Designing a minibinder against an archaeal phosphoribosyl-ATP pyrophosphatase

The target was an archaeal phosphoribosyl-ATP pyrophosphatase, with this sequence: MSGDGHDGDEVLDELFEVIESRKEELPDGSYTASLFTHEKGENAVLEKLGEETTELLLAAKDDDDEELAHEAADIVYHLLVLLSMKDMELADLRAELRKRR

The starting binder was: SQSEIDAEKSKKLLKKIEEIIEEIADEISPEKFRKFMRAVRILRRLIKEDNPQERAFTYLLTRLVYANVVMARDEVRAANQ

In silico complex, binder last:
Amino acid sequence: MSGDGHDGDEVLDELFEVIESRKEELPDGSYTASLFTHEKGENAVLEKLGEETTELLLAAKDDDDEELAHEAADIVYHLLVLLSMKDMELADLRAELRKRR
Amino acid sequence: SQSEIDAEKSKKLLKKIEEIIEEIADEISPEKFRKFMRAVRILRRLIKEDNPQERAFTYLLTRLVYANVVMARDEVRAANQ
Repeated sequence: MSGDGHDGDEVLDELFEVIESRKEELPDGSYTASLFTHEKGENAVLEKLGEETTELLLAAKDDDDEELAHEAADIVYHLLVLLSMKDMELADLRAELRKRR
Repeated sequence: SQSEIDAEKSKKLLKKIEEIIEEIADEISPEKFRKFMRAVRILRRLIKEDNPQERAFTYLLTRLVYANVVMARDEVRAANQ
């Protein structure tokens, strides 16, 4: 099972590439594309982050590990969208994470 | 004490949350309604448990839920204008 769950870097790269693709192509029916064209602009993503963080805290207090993982993934996903909206690279996030080692 | 103040504020704010959810229940998606009711259930339990060491966190969490419910109400009101 090599590469499973232990390769968070690769998964993040793949996810970020998908997000960048949706930003450029804006395919119909794509939730990701809808964030980039949303009338609220960046606030659409910022509001989602606030909502998902609240759900994460609720899941933690409810000891709901499945919901916790779901909300954590949603937070990571929307963080990556925000980086893309800011024309930042995943390398920028990695640089900050390396400082915490 | 500040701890007792936080507990009382949580109780009052939960009532406001419940009132807003009732106000907009028929105008929000079933999925959003279920998420709000789950939040209310969890907050009711935390407030009833009334652990003095958790009072500040419970009040923080209650305020976060309140913000989300208010945002939903604002969206409903904007859609009705």

All structures and binding changes here were computational predictions, not laboratory measurements.

We began with E54Q, in the binder's third helix, where Glu54 formed a salt bridge with the target's Lys61. For this mutant, the interface was predicted to bind worse. The model could not place it reliably. Glutamine has glutamate's shape without its charge, so the attraction to the lysine probably mattered.

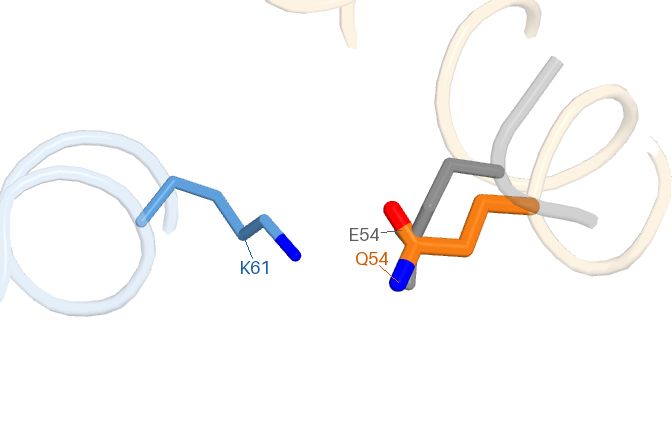
E54Q beside the target's Lys61, with the old side chain gray, the new one orange and target residues blue. The close-ups each come from a single predicted structure, whose polar contacts are dashed; some don't hold up in repeat predictions, and the text doesn't count them.

Next came R38M, R41A and L64E together. In the binder's second helix, Arg38 paired with the target's Asp62 and Asp64, and Arg41 with Asp62, while binder Leu64 grazed the target's Thr54 and Leu57. Predicted affinity worsened sharply. No dependable complex emerged. Removing positive charge and adding negative charge plausibly suited this acidic surface poorly, though no single swap could be blamed.

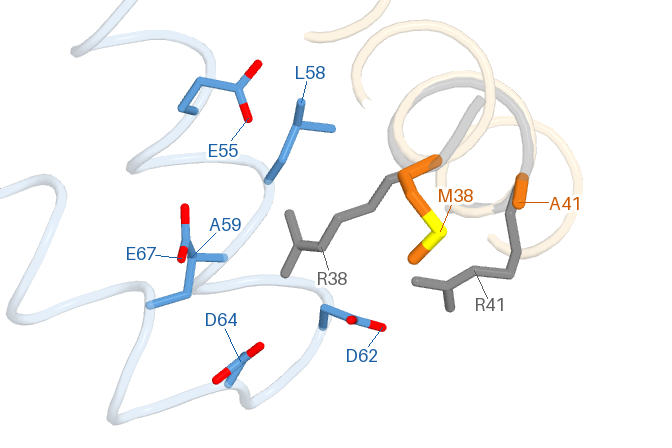
R38M and R41A near the target's Leu58, Asp62 and Asp64.

R45A shortened a binder arginine that formed a salt bridge with the target's Asp62 and a hydrogen bond to the backbone of its Lys61. Introduced into the incumbent, our best design so far, it produced a predicted loss in binding. Its placement was uncertain, but alanine's side chain could supply neither interaction.

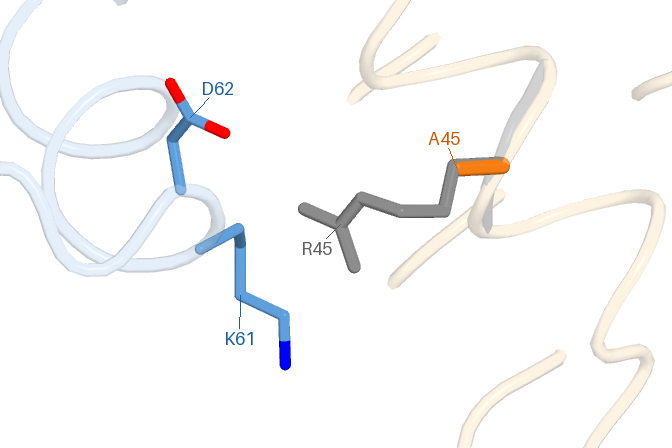
R45A beside the target's Lys61 and Asp62.

R38H, A39V and R45H changed the binder's arginines facing the target's Asp62, along with the alanine resting against target Leu58. This mutant was predicted to bind far worse. It had no trustworthy pose. Histidine is shorter than arginine and mostly neutral, and valine is bulkier than alanine, so lost attraction and crowding were both candidates.

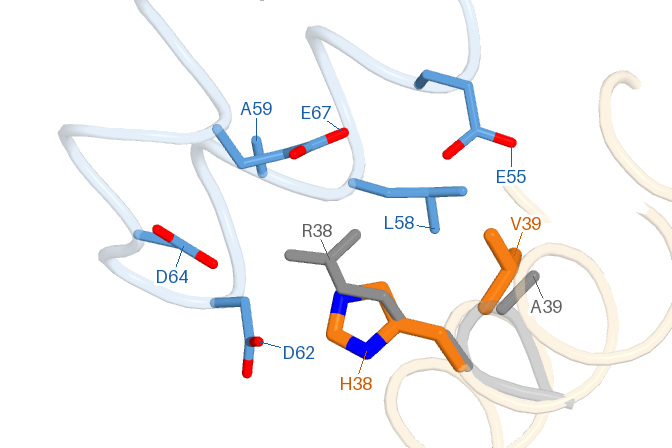
R38H and A39V laid onto the earlier design's pose, near the target's Leu58, Asp62 and Asp64.

We then saw R45H alone, again replacing the binder's link to the target's Lys61 backbone and Asp62. Modelled affinity worsened. The binding arrangement was unresolved, but together with the alanine result, this suggested that the position needed arginine's reach and charge.

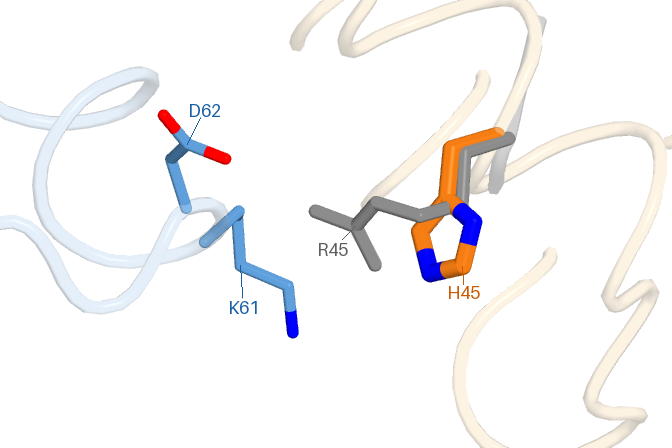
R45H beside the target's Lys61 and Asp62.

I42V, V65D and N68T came as a set. Binder Ile42 lay against the target's Leu58 and Asp62, Val65 against Leu58, and Asn68 against Glu51, with a hydrogen bond to target Thr54. In the incumbent, the set produced a computed loss in binding. No reliable structure resulted. Putting aspartate against a leucine seemed costly, although either shortened side chain could also have contributed.

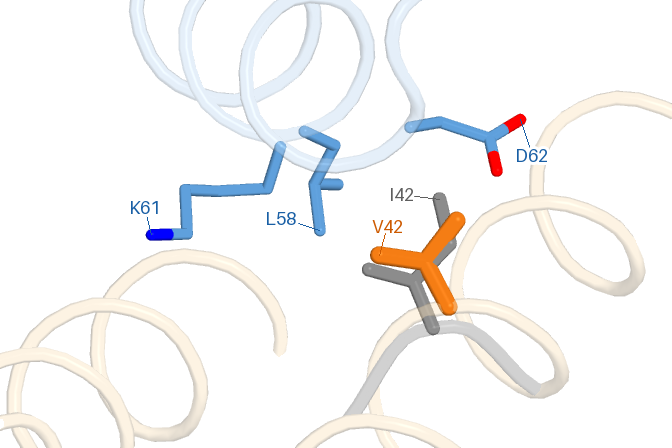
I42V near the target's Leu58, Lys61 and Asp62.

L61F replaced the binder leucine that nestled against the target's Leu57 and Leu58. For this mutant, predicted binding was far worse. The model did not settle on a pose, perhaps because a rigid ring could not fit a space shaped around leucine.

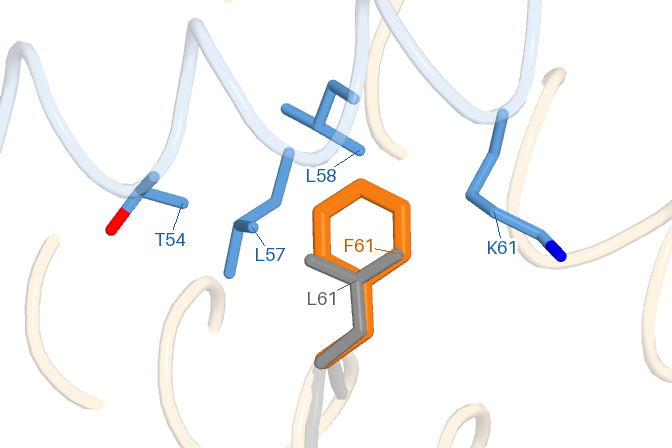
L61F laid onto the earlier design's pose, near the target's Leu57 and Leu58.

The next mutant combined K9Q, K48R and L64M. Binder Lys9 and Lys48 had no lasting contact with the target, and Leu64 only brushed its Thr54 and Leu57. Predicted affinity improved, and this became the incumbent, with all three swaps carried forward. Met64 now settled against both target residues, while Gln9 and Arg48 stayed out of contact. Methionine's flexible reach was a plausible explanation, but it was never tested alone.

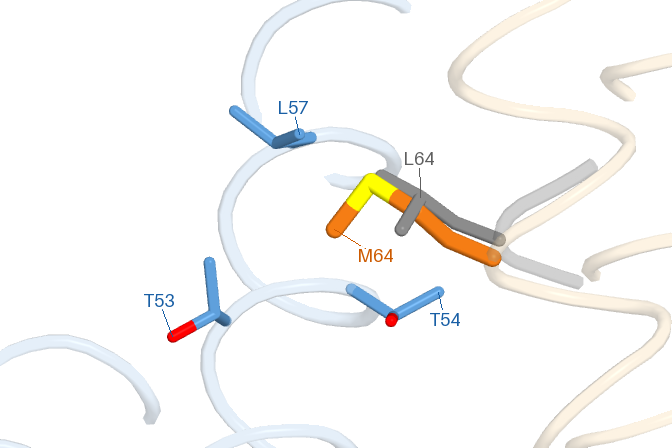
L64M beside the target's Thr53, Thr54 and Leu57.

I42Q altered the binder isoleucine lying against the target's Leu58 and Asp62. Introduced into the incumbent, it produced a large predicted loss in binding. The complex became uncertain. A polar amide was probably a poor substitute for a branched hydrocarbon beside that leucine.

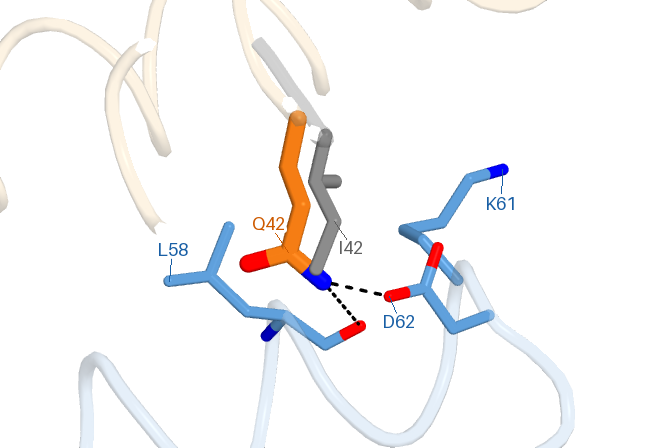
I42Q near the target's Leu58, Lys61 and Asp62.

F57Y added a hydroxyl to the binder ring that now leaned on the target's Leu57 and Lys61. This mutant was expected to bind worse. Tyr57 kept no consistent contact with the target, suggesting that the polar addition was hard to accommodate in the old packing.

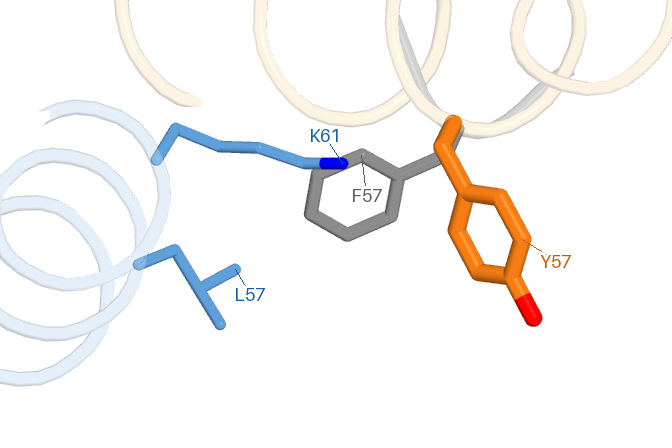
F57Y beside the target's Leu57 and Lys61.

With L61M we returned to the binder leucine touching the target's Leu57 and Leu58. Computed affinity worsened greatly. Met61 touched target Leu57 and Lys61 instead, and binder Ala39 also lost its contact with Leu58. As with phenylalanine, being hydrophobic was apparently not enough without leucine's shape.

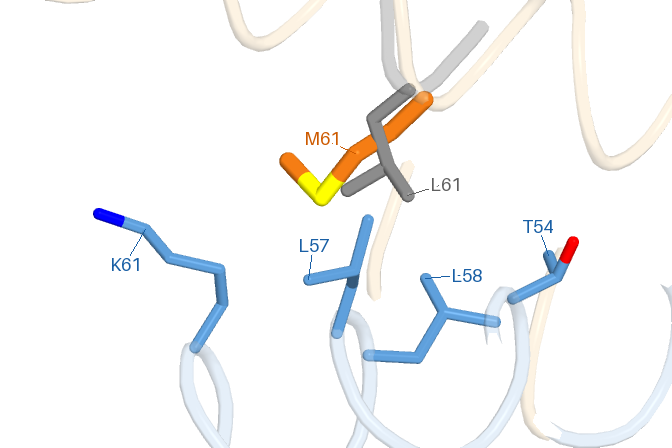
L61M among the target's Thr54, Leu57, Leu58 and Lys61.

A39V, now on its own, enlarged the binder alanine facing the target's Leu58. In the incumbent, it produced a steep predicted loss in binding. The model offered no convincing placement. The gap was probably too tight for valine's extra methyl groups.

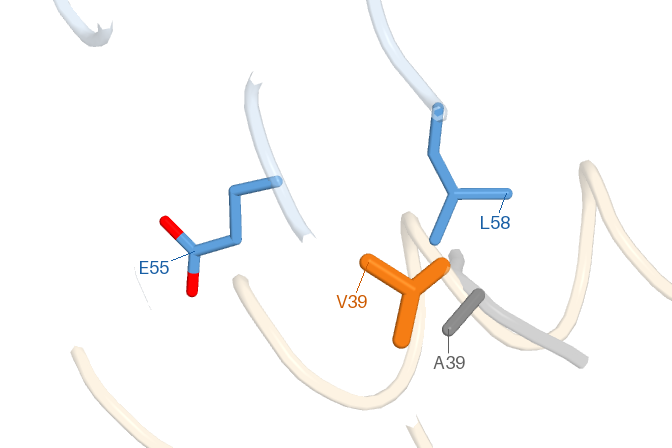
A39V beside the target's Glu55 and Leu58.

I42L moved the branch point of the binder side chain that met the target's Leu58 and Asp62. For this mutant, the interface was predicted to bind far worse. Again the pose was unreliable. Leucine matches isoleucine in size and greasiness, so precise shape seemed to matter here too.

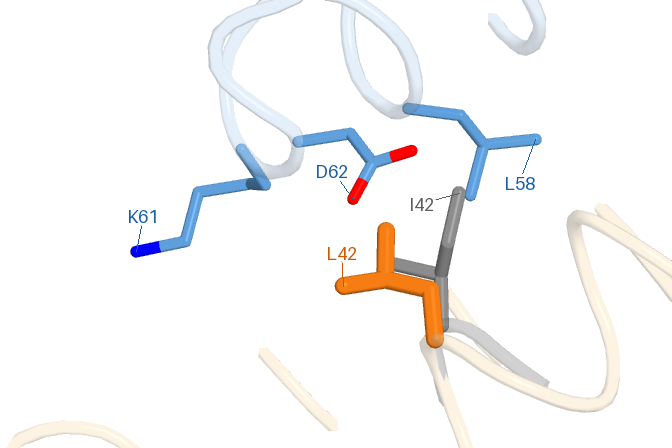
I42L near the target's Leu58, Lys61 and Asp62.

Then came K35Y, R38K and M64F. Binder Lys35 skimmed the target's Glu55, Arg38 paired with its Asp62 and Asp64, and Met64 lay against its Thr54 and Leu57. Modelled affinity worsened markedly. Tyr35 gained packing against target Glu55 and Leu58, and Phe64 kept methionine's partners, but Lys38 only grazed the aspartates and Glu67. The lost salt bridges may have outweighed the added packing, though the swaps were not separated.

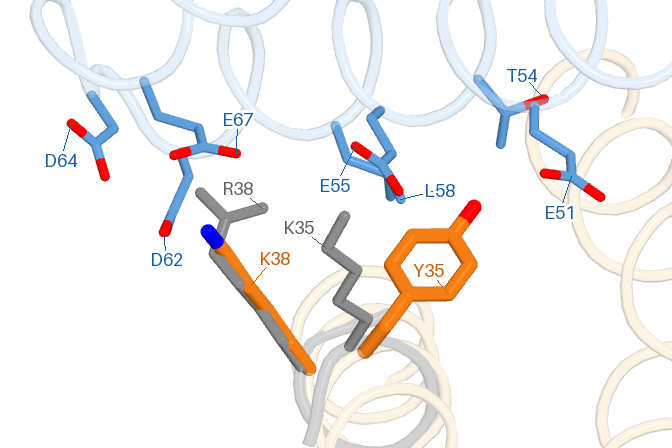
R38K and K35Y near the target's Glu55, Leu58, Asp62 and Asp64.

A39L, I42W and R45W all changed the binder's second helix. Ala39 touched the target's Leu58, Ile42 touched Leu58 and Asp62, and Arg45 hydrogen-bonded to the target's Lys61 backbone. Together, the swaps produced a large predicted loss in binding. No credible complex formed, and so much added bulk would probably have held the helices apart.

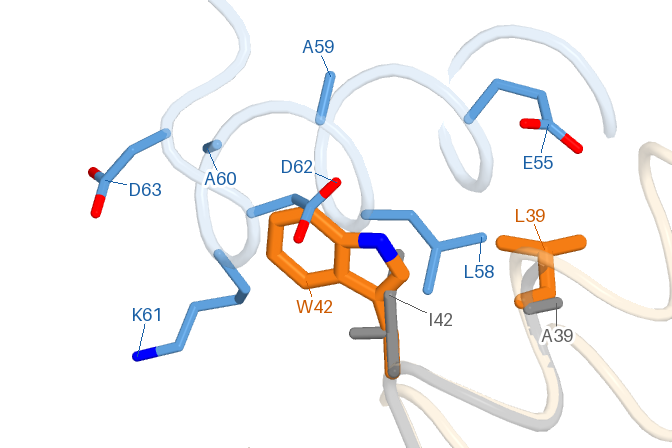
A39L and I42W laid onto the earlier design's pose, near the target's Leu58, Lys61 and Asp62.

R73L replaced an arginine in the binder's third helix that had no stable contact with the target. This mutant was predicted to bind better and became the incumbent. Leu73 made no steady contact either, and binder Asn68 lost its hydrogen bond to target Thr54. The contacts did not explain the gain.

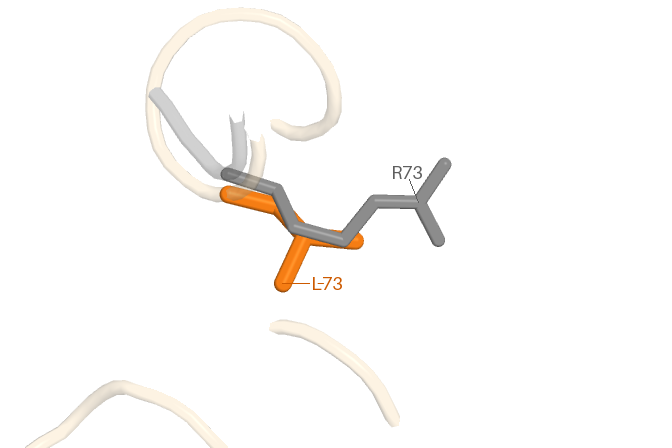
R73L, with no target residue close enough to be drawn.

F57Q replaced the binder ring resting on the target's Leu57 and Lys61. Predicted affinity worsened. Gln57 made a hydrogen bond to that lysine but gave up the packing. As with tyrosine, a more polar side chain seemed unable to replace phenylalanine's hydrophobic contact.

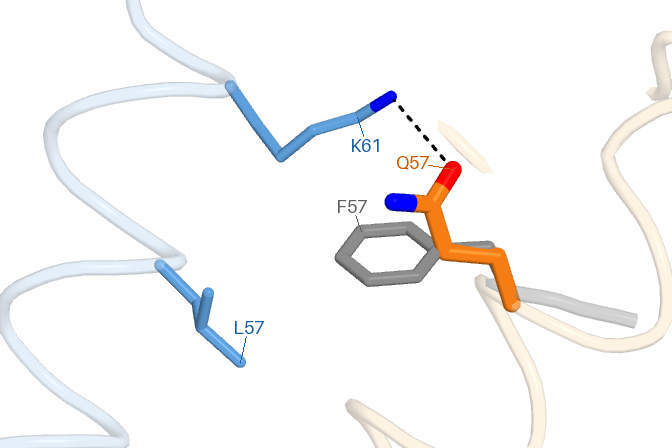
F57Q beside the target's Leu57 and Lys61.

L46Y changed a second-helix binder leucine that lay against the target's Lys61. It produced essentially no net change in predicted binding, so the incumbent stayed. Tyr46 kept the contact and added a hydrogen bond to the lysine's backbone. There was apparently room for a ring, and the new bond may only have repaid the cost of shedding water.

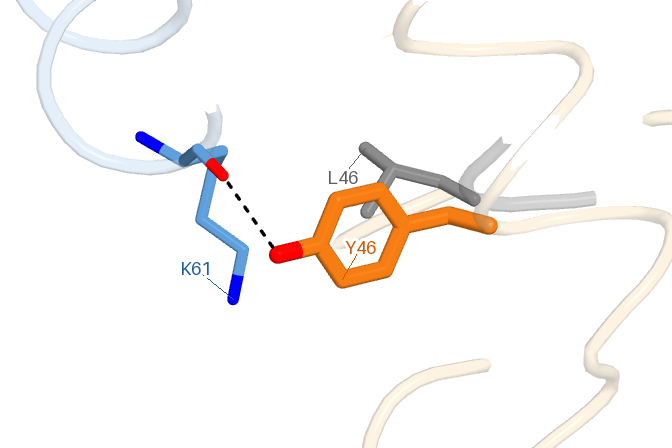
L46Y beside the target's Lys61.

M71K replaced a third-helix binder methionine that now touched the target's Glu47. For this mutant, the interface was predicted to bind better, and the swap was kept. Lys71 formed salt bridges with target Glu47 and Glu51, which probably outweighed repulsion from the target's nearby Lys40.

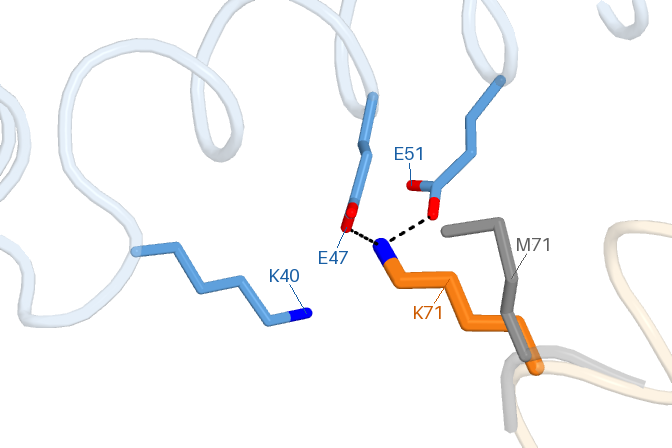
M71K among the target's Lys40, Glu47 and Glu51.

That mutant was the best overall. It carried K9Q, K48R, L64M, R73L and M71K, had a confidently modelled interface, and was predicted to bind far better than the start.

Its sequence was: SQSEIDAEQSKKLLKKIEEIIEEIADEISPEKFRKFMRAVRILRRLIREDNPQERAFTYLLTRMVYANVVKALDEVRAANQ

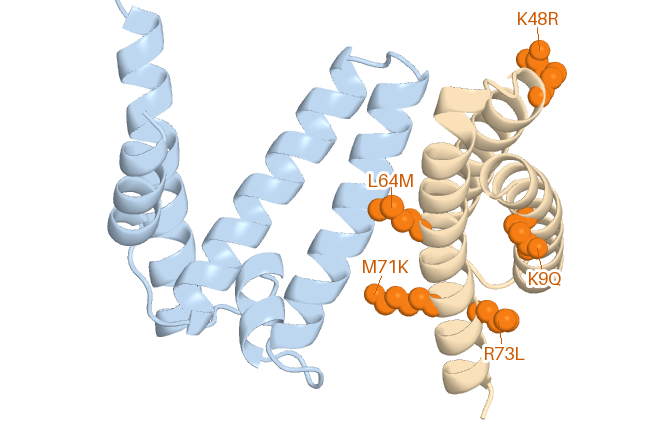
The final complex, with the target pale blue, the binder pale orange and side chains that differ from the start as orange spheres.

So what did this target want? The predictions favored a closely fitted hydrophobic patch over its Leu57 and Leu58. On the binder, that meant a small Ala39, the particular shapes of Ile42 and Leu61, and the unsubstituted ring of Phe57. Val65 and Met64 completed the patch, although both positions were varied only alongside other swaps.

Around that patch, the predictions favored complementary charge: binder Arg45, and probably Arg38, facing the target's aspartates, binder Glu54 facing target Lys61, and binder Lys71 facing target Glu47 and Glu51. Binder position 46 accepted either leucine or tyrosine. The changes to avoid were added bulk, altered branching or polar groups in the snug center, and neutralizing the binder's Arg45 or Glu54. An extra hydrogen bond was not enough by itself to improve predicted binding.